Side-chain chemistry of a minibinder against acyl carrier protein

The site on this acyl carrier protein from Bacillota poses a mixed chemical problem: exposed hydrophobic side chains lie along a helix, surrounded by aspartates and glutamates. A binder has to cover the nonpolar surface without stripping water from carboxylates that it leaves unpaired.

Target sequence: MAFDKIREIIVEQLKVDIDSVTMNTDLLKDLEADSLDAAEILVAIEEEYDIEIPEEEADKFQKVADIVNYVEENR

Starting minibinder, 73 residues: SEALAEAVYRFRDLRRAVPGDENVRRLLNALADRIIKEGVESVSDEDIDEVGEIVAPRAAARLAMGLPAEPNN

Backbone model:
């Protein structure tokens, strides 16, 4: 399930509690990630799943669920 | 995207060359913010090169003093 791996990537990059990351979590608002953090997380996800996330799709991501759904549909 | 990944790799390299440099991190964050909001085309090679010009003398000074770049582990 892509959520578990994506959560691990987020926790490793942001050094937050694993319990603070849910499908409804907003990386920037809820976890106080800055834009550099967010960009690094997205690239780590692209590398993990060997996918490309177009900028126009990444711009629309607000919650972890948005990322998980994209990965599930494109993996 | 490949363009996003390449930009992020350059940001990562610059950040790691001068570990703990808050000014460099702030500059890189401003570029990343622009990419997320406006797309990778909003940030040129010249924008990244300008940060590199700030990083290079600081990285050279660190090397001359025997200070390592940021380790990967």
């Amino acid at each position: 399930m892509a959520f578990d791996k994506i959560r691990e990537i987020i926790v490793e990059q942001l050094k937050v509690d694993i319990d603070s990351v849910t499908m409804n979590t907003d990386l920037l608002k809820d976890l106080e990630a800055d834009s550099l953090d967010a960009a690094e997380i997205l690239v780590a996800i692209e590398e993990e799943y060997d996918i490309e996330i177009p900028e126009e799709e990444a711009d629309k991501f607000q919650k972890v669920a948005d990322i998980v759904n994209y990965v599930e549909e494109n993996r | 995207s490949e363009a996003l990944a390449e930009a992020v790799y350059r940001f990562r390299d610059l950040r790691r060359a001068v570990p703990g440099d808050e000014n460099v991190r702030r500059l890189l964050n401003a570029l990343a913010d622009r990419i997320i909001k406006e797309g990778v085309e909003s940030v040129s090679d010249e924008d990244i090169d300008e940060v590199g010009e700030i990083v290079a003398p600081r990285a050279a000074a660190r090397l001359a003093m025997g200070l390592p770049a940021e380790p990967n582990n």

All structures and outcomes here come from computation, and nothing has been measured at the bench. Each mutant is compared with the parent, meaning the best design so far. At the start, the binder's first two helices lie against the target stretch from D34 to E47, which includes the nonpolar L36, A39 and V43.

F11→D, in binder helix 1, makes predicted binding far weaker. The parent's phenylalanine rests on target L36, whereas the mutant has no reliably placed complex. Aspartate probably costs twice, by removing a hydrophobic contact and by bringing negative charge to an acidic surface. F11 stays.

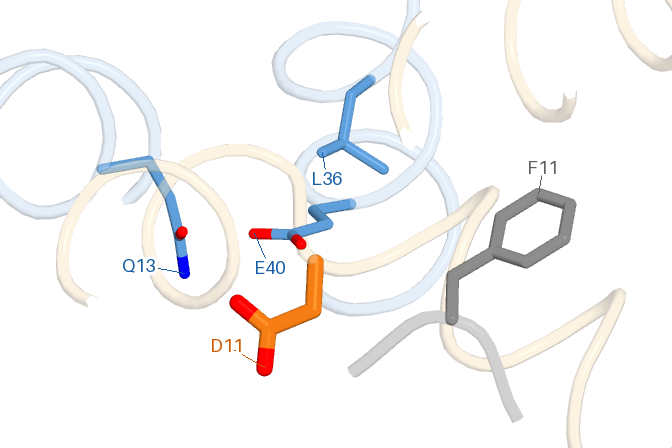
F11→D is overlaid on the parent's pose, with the old side chain in gray, the new one in orange and target Q13, L36 and E40 in blue. Only one of the repeated predictions is pictured each time, with dashes for its possible hydrogen bonds; some don't hold up in repeat predictions, and the text doesn't count them.

With L28→H, in binder helix 2, predicted affinity falls sharply. The leucine only grazes target L36, yet with histidine the binding pose becomes uncertain. So slight a contact hardly explains the loss. Leucine may instead support the packing of the binder's own helices, which a polar ring could disturb.

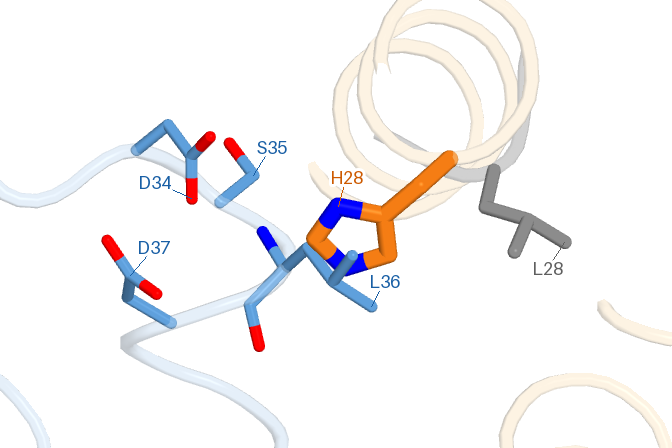
L28→H is overlaid on the parent's pose beside target D34, S35, L36 and D37.

The helix 1 mutant V8→I ranks about level with the parent. Both side chains sit against target A39, E40 and V43, so there appears to be room for the extra carbon. Elsewhere, binder R12 reaches target E40 and binder R15 reaches target D34 and L36, while binder D33 loses its hydrogen bond to target S35. These shifts may offset one another, and valine is retained.

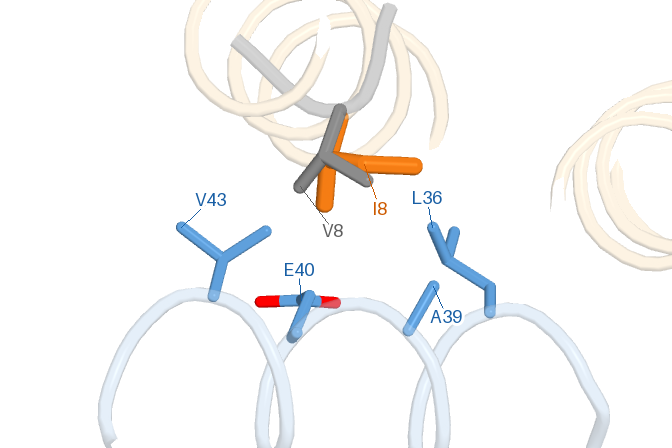
V8→I is shown with target L36, A39, E40 and V43.

V40→K, in the binder loop after helix 2, leaves predicted affinity essentially unchanged. Valine touches target E55, and although lysine could in principle pair with that acid, it settles on no target residue. An opposite charge nearby is evidently no guarantee of a salt bridge, and the mutation is not kept.

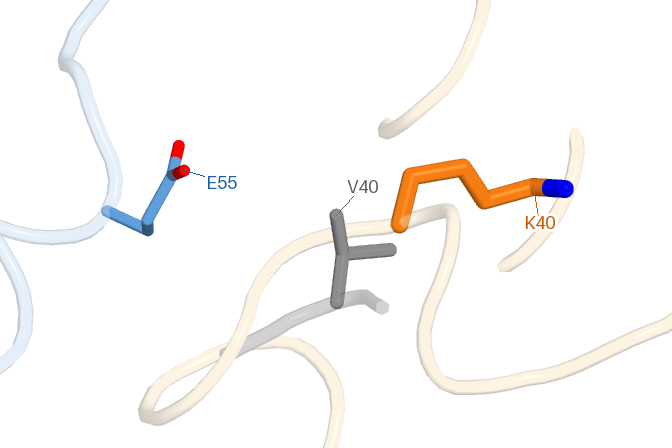
V40→K is shown near target E55.

A32→Q, in binder helix 2, underperforms badly in silico. Alanine fits against target S35 and L36, and the glutamine mutant cannot be positioned with confidence. The likely reason is that the two backbones approach closely here, leaving space for a methyl group but not for a long polar side chain.

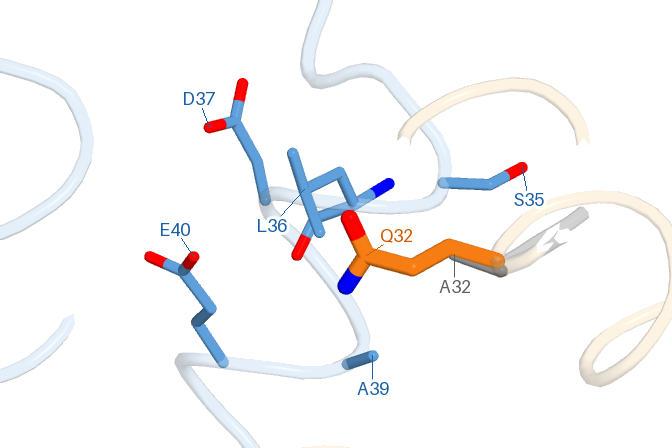
A32→Q is laid onto the parent's pose among target S35, L36, D37, A39 and E40.

Predicted binding is much weaker with R12→P in binder helix 1. The arginine has no consistent target contact in this parent, so a lost interaction is an unlikely cause of the mutant's poorly defined pose. Proline lacks the backbone NH that a helix uses for hydrogen bonding, and it probably distorts the segment carrying binder V8, F11 and R15.

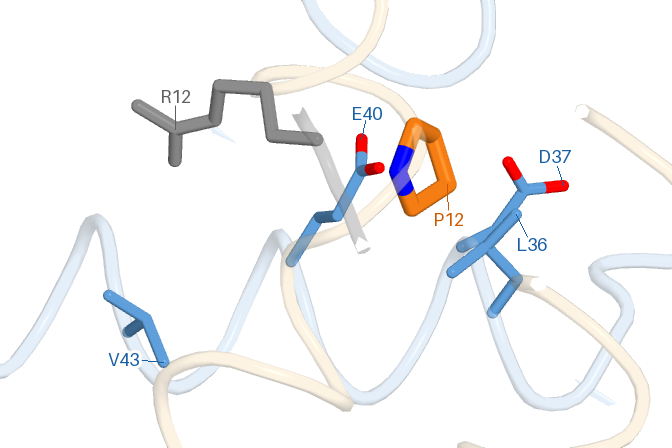
R12→P is laid onto the parent's pose near target L36, D37, E40 and V43.

I36→L, in binder helix 2, ranks better and becomes the new parent. Both isomers lie against target S35, so the contacts do not account for the gain. Leucine is generally more comfortable in a helix than the β-branched isoleucine, and its shape may also fit this spot better.

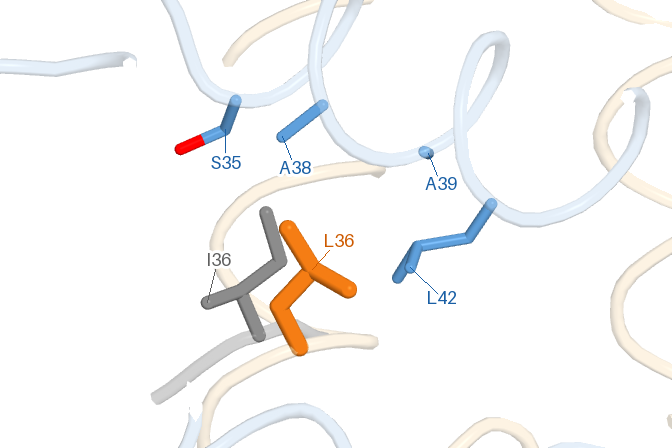
Binder I36→L is shown with target S35, A38, A39 and L42.

Predicted affinity rises with F11→L in binder helix 1, and this mutation is also carried forward. Leucine keeps the contact with target L36. Around it, binder R15 gains salt bridges to target D34 and D37 and binder R12 meets target E40, while binder R25 lets go of target L36 and D37 and binder A5 leaves target V43. A smaller hydrophobic side chain may let helix 1 settle with its arginines nearer the acids, while still covering the target's leucine as aspartate could not.

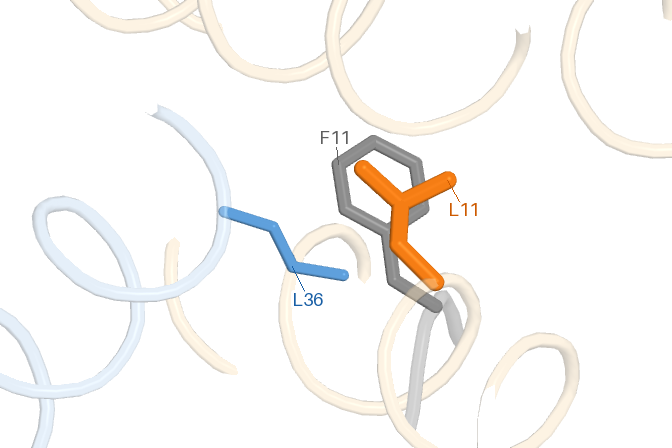
F11→L is shown beside target L36.

At the same binder position, L11→W ranks far worse than the parent. Leucine's fit against target L36 gives way to a complex with no dependable arrangement. Tryptophan is hydrophobic but presumably too bulky. With leucine ahead of phenylalanine, and both aspartate and tryptophan faring poorly, the position seems to need a nonpolar side chain of moderate size.

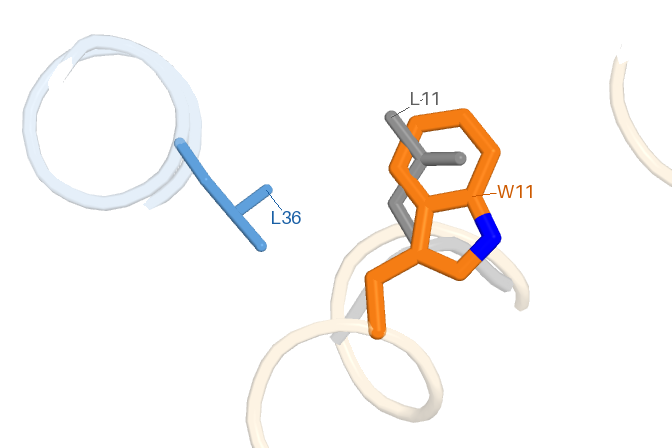
L11→W is overlaid on the parent's pose next to target L36.

R25→N, in binder helix 2, makes no appreciable difference to predicted binding. The arginine forms salt bridges in the starting design, but in the current parent it only brushes target D34, as does asparagine. With binder R15 now serving target D34 and D37, there is probably little to lose here. The parent keeps R25.

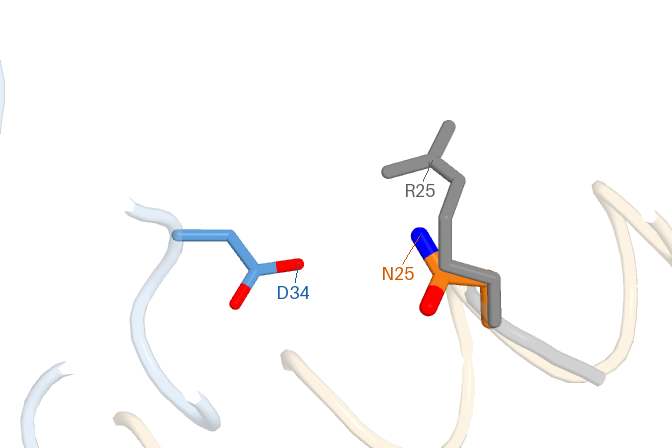
R25→N is shown near target D34.

G39→H, in the binder loop following helix 2, underperforms in silico and is dropped. Either residue makes only marginal contact with target E55, which leaves the decline unexplained at the interface. Glycine can adopt backbone angles that strain other residues, and the turn out of the helix may depend on that freedom.

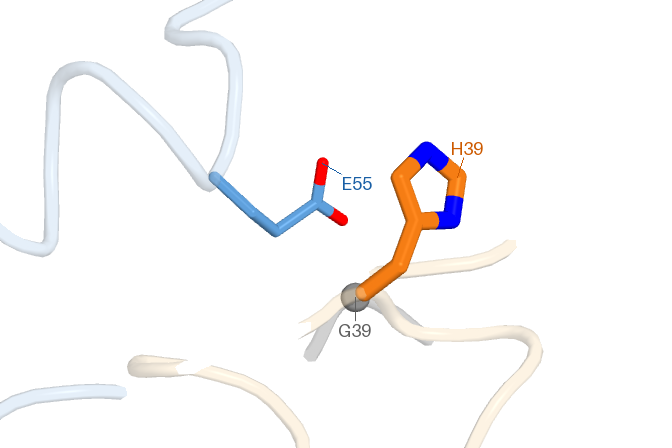
G39→H is shown near target E55.

Predicted affinity falls steeply with A32→L in binder helix 2. Where alanine nestles against target S35 and L36, leucine yields no trustworthy pose. Since a nonpolar replacement suffers as the polar glutamine does, size is the more plausible problem at this position.

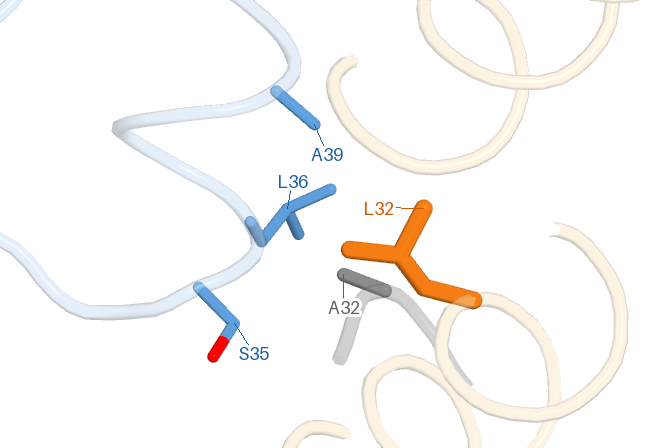
A32→L is shown with target S35, L36 and A39.

N73→L, at the binder's C terminus, performs on a par with the parent in silico. Asparagine leans on target K15, away from the main site, and leucine holds no lasting contact with the target. That peripheral touch appears to contribute little, as is common for a chain end.

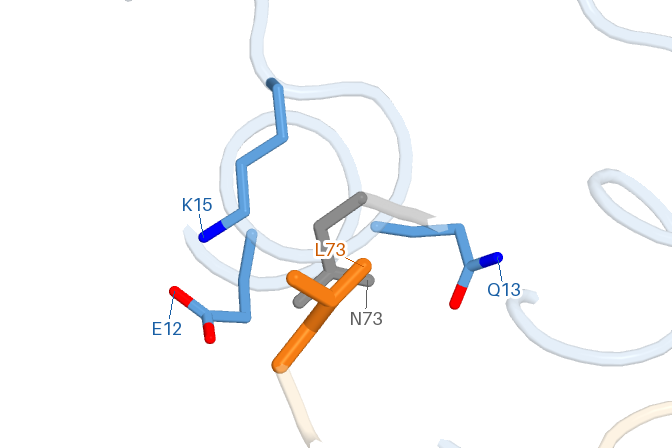
N73→L is shown with target E12, Q13 and K15, with the parent binder laid onto the mutant's pose.

With N73→Q in the binder, the ranking again holds steady. Glutamine, one methylene longer, makes a hydrogen bond to target K15 where asparagine simply rests against it. Such a bond on a presumably mobile tail competes with water and may bring little net benefit, so N73 remains.

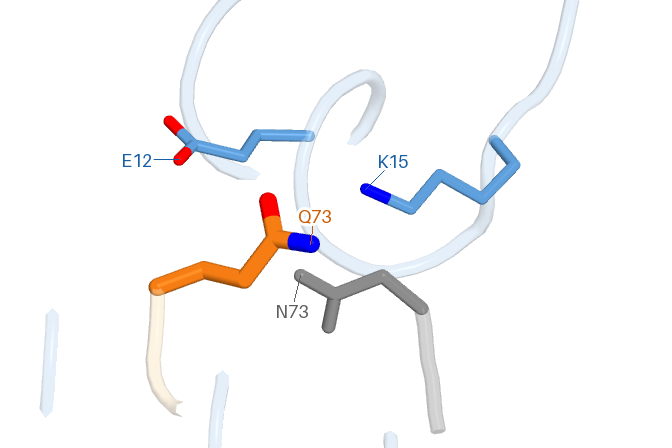
N73→Q is shown with target E12 and K15, with the parent binder laid onto the mutant's pose.

R25→Y, in binder helix 2, leaves predicted affinity about where it is and is not adopted. Arginine's glancing contact with target D34 disappears, and tyrosine finds no stable partner. Charged, small polar and aromatic residues all rank alike here, which suggests that the position bears little load in this parent.

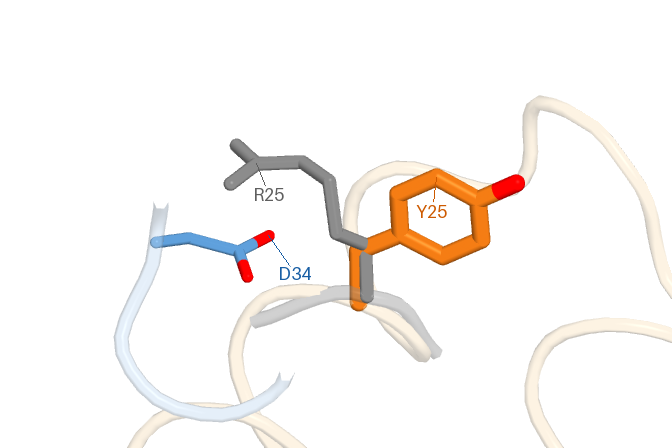
R25→Y is shown near target D34.

L4→K, near the start of binder helix 1, outperforms the parent in silico and is kept. Leucine lies against target V43. Lysine preserves that contact while adding a salt bridge to target E46 and a hydrogen bond to the backbone of target I53. Elsewhere, binder N29 closes on target S35, and the backbone of binder S1 gives up its hydrogen bond to target E46. Lysine probably suits this boundary because its methylenes can cover the nonpolar patch while its amine reaches the polar rim.

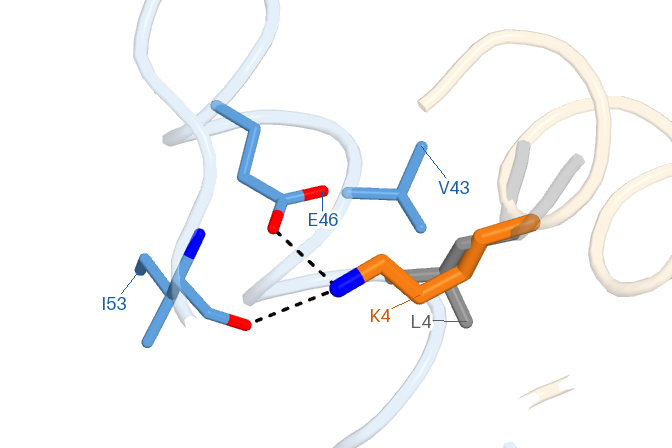
L4→K is shown with target V43, E46 and I53.

The best design combines I36→L, F11→L and L4→K. It ranks far better than the starting design, and its interface is predicted with confidence.

Final sequence: SEAKAEAVYRLRDLRRAVPGDENVRRLLNALADRILKEGVESVSDEDIDEVGEIVAPRAAARLAMGLPAEPNN

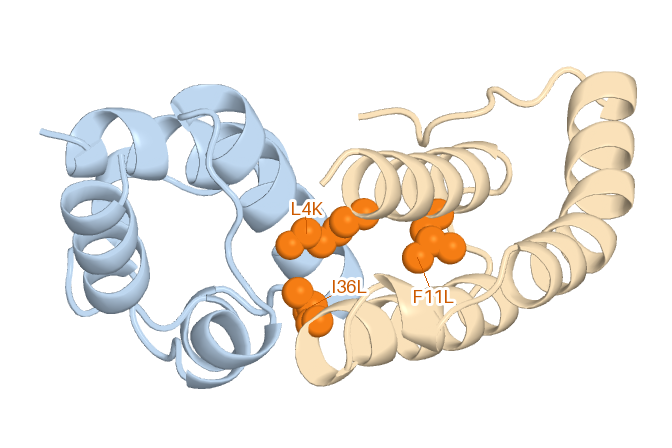
The final complex is shown with the target in pale blue, the binder in pale orange and the side chains from L4→K, F11→L and I36→L as orange spheres.

The predictions favor a binder that meets this target with a closely fitted nonpolar center. Binder position 11 does best as leucine over target L36, and position 8 accepts valine or isoleucine against target A39, E40 and V43. On helix 2, binder position 32 favors the small alanine against target S35 and L36, and binder position 36 prefers leucine, which lies on target S35 and A39 in the final model.

Around that center, the predictions favor long basic side chains where they can actually reach an acid: binder K4 at target E46, and binder R15 among target D34, D37 and E40. Binder N29 hydrogen bonds to target D34 and the backbone of target S35 and L36, and binder Y9 to target E47. The roles of Y9, R15 and N29 rest on modelled contacts alone, since none is mutated here.

The substitutions tried at binder positions 25, 40 and 73 offer no predicted advantage. The changes to avoid, by these predictions, are an acid or a very large ring at binder position 11, added bulk at 32, and those likely to unsettle the binder's own fold: proline within helix 1, or histidine in place of L28 or G39.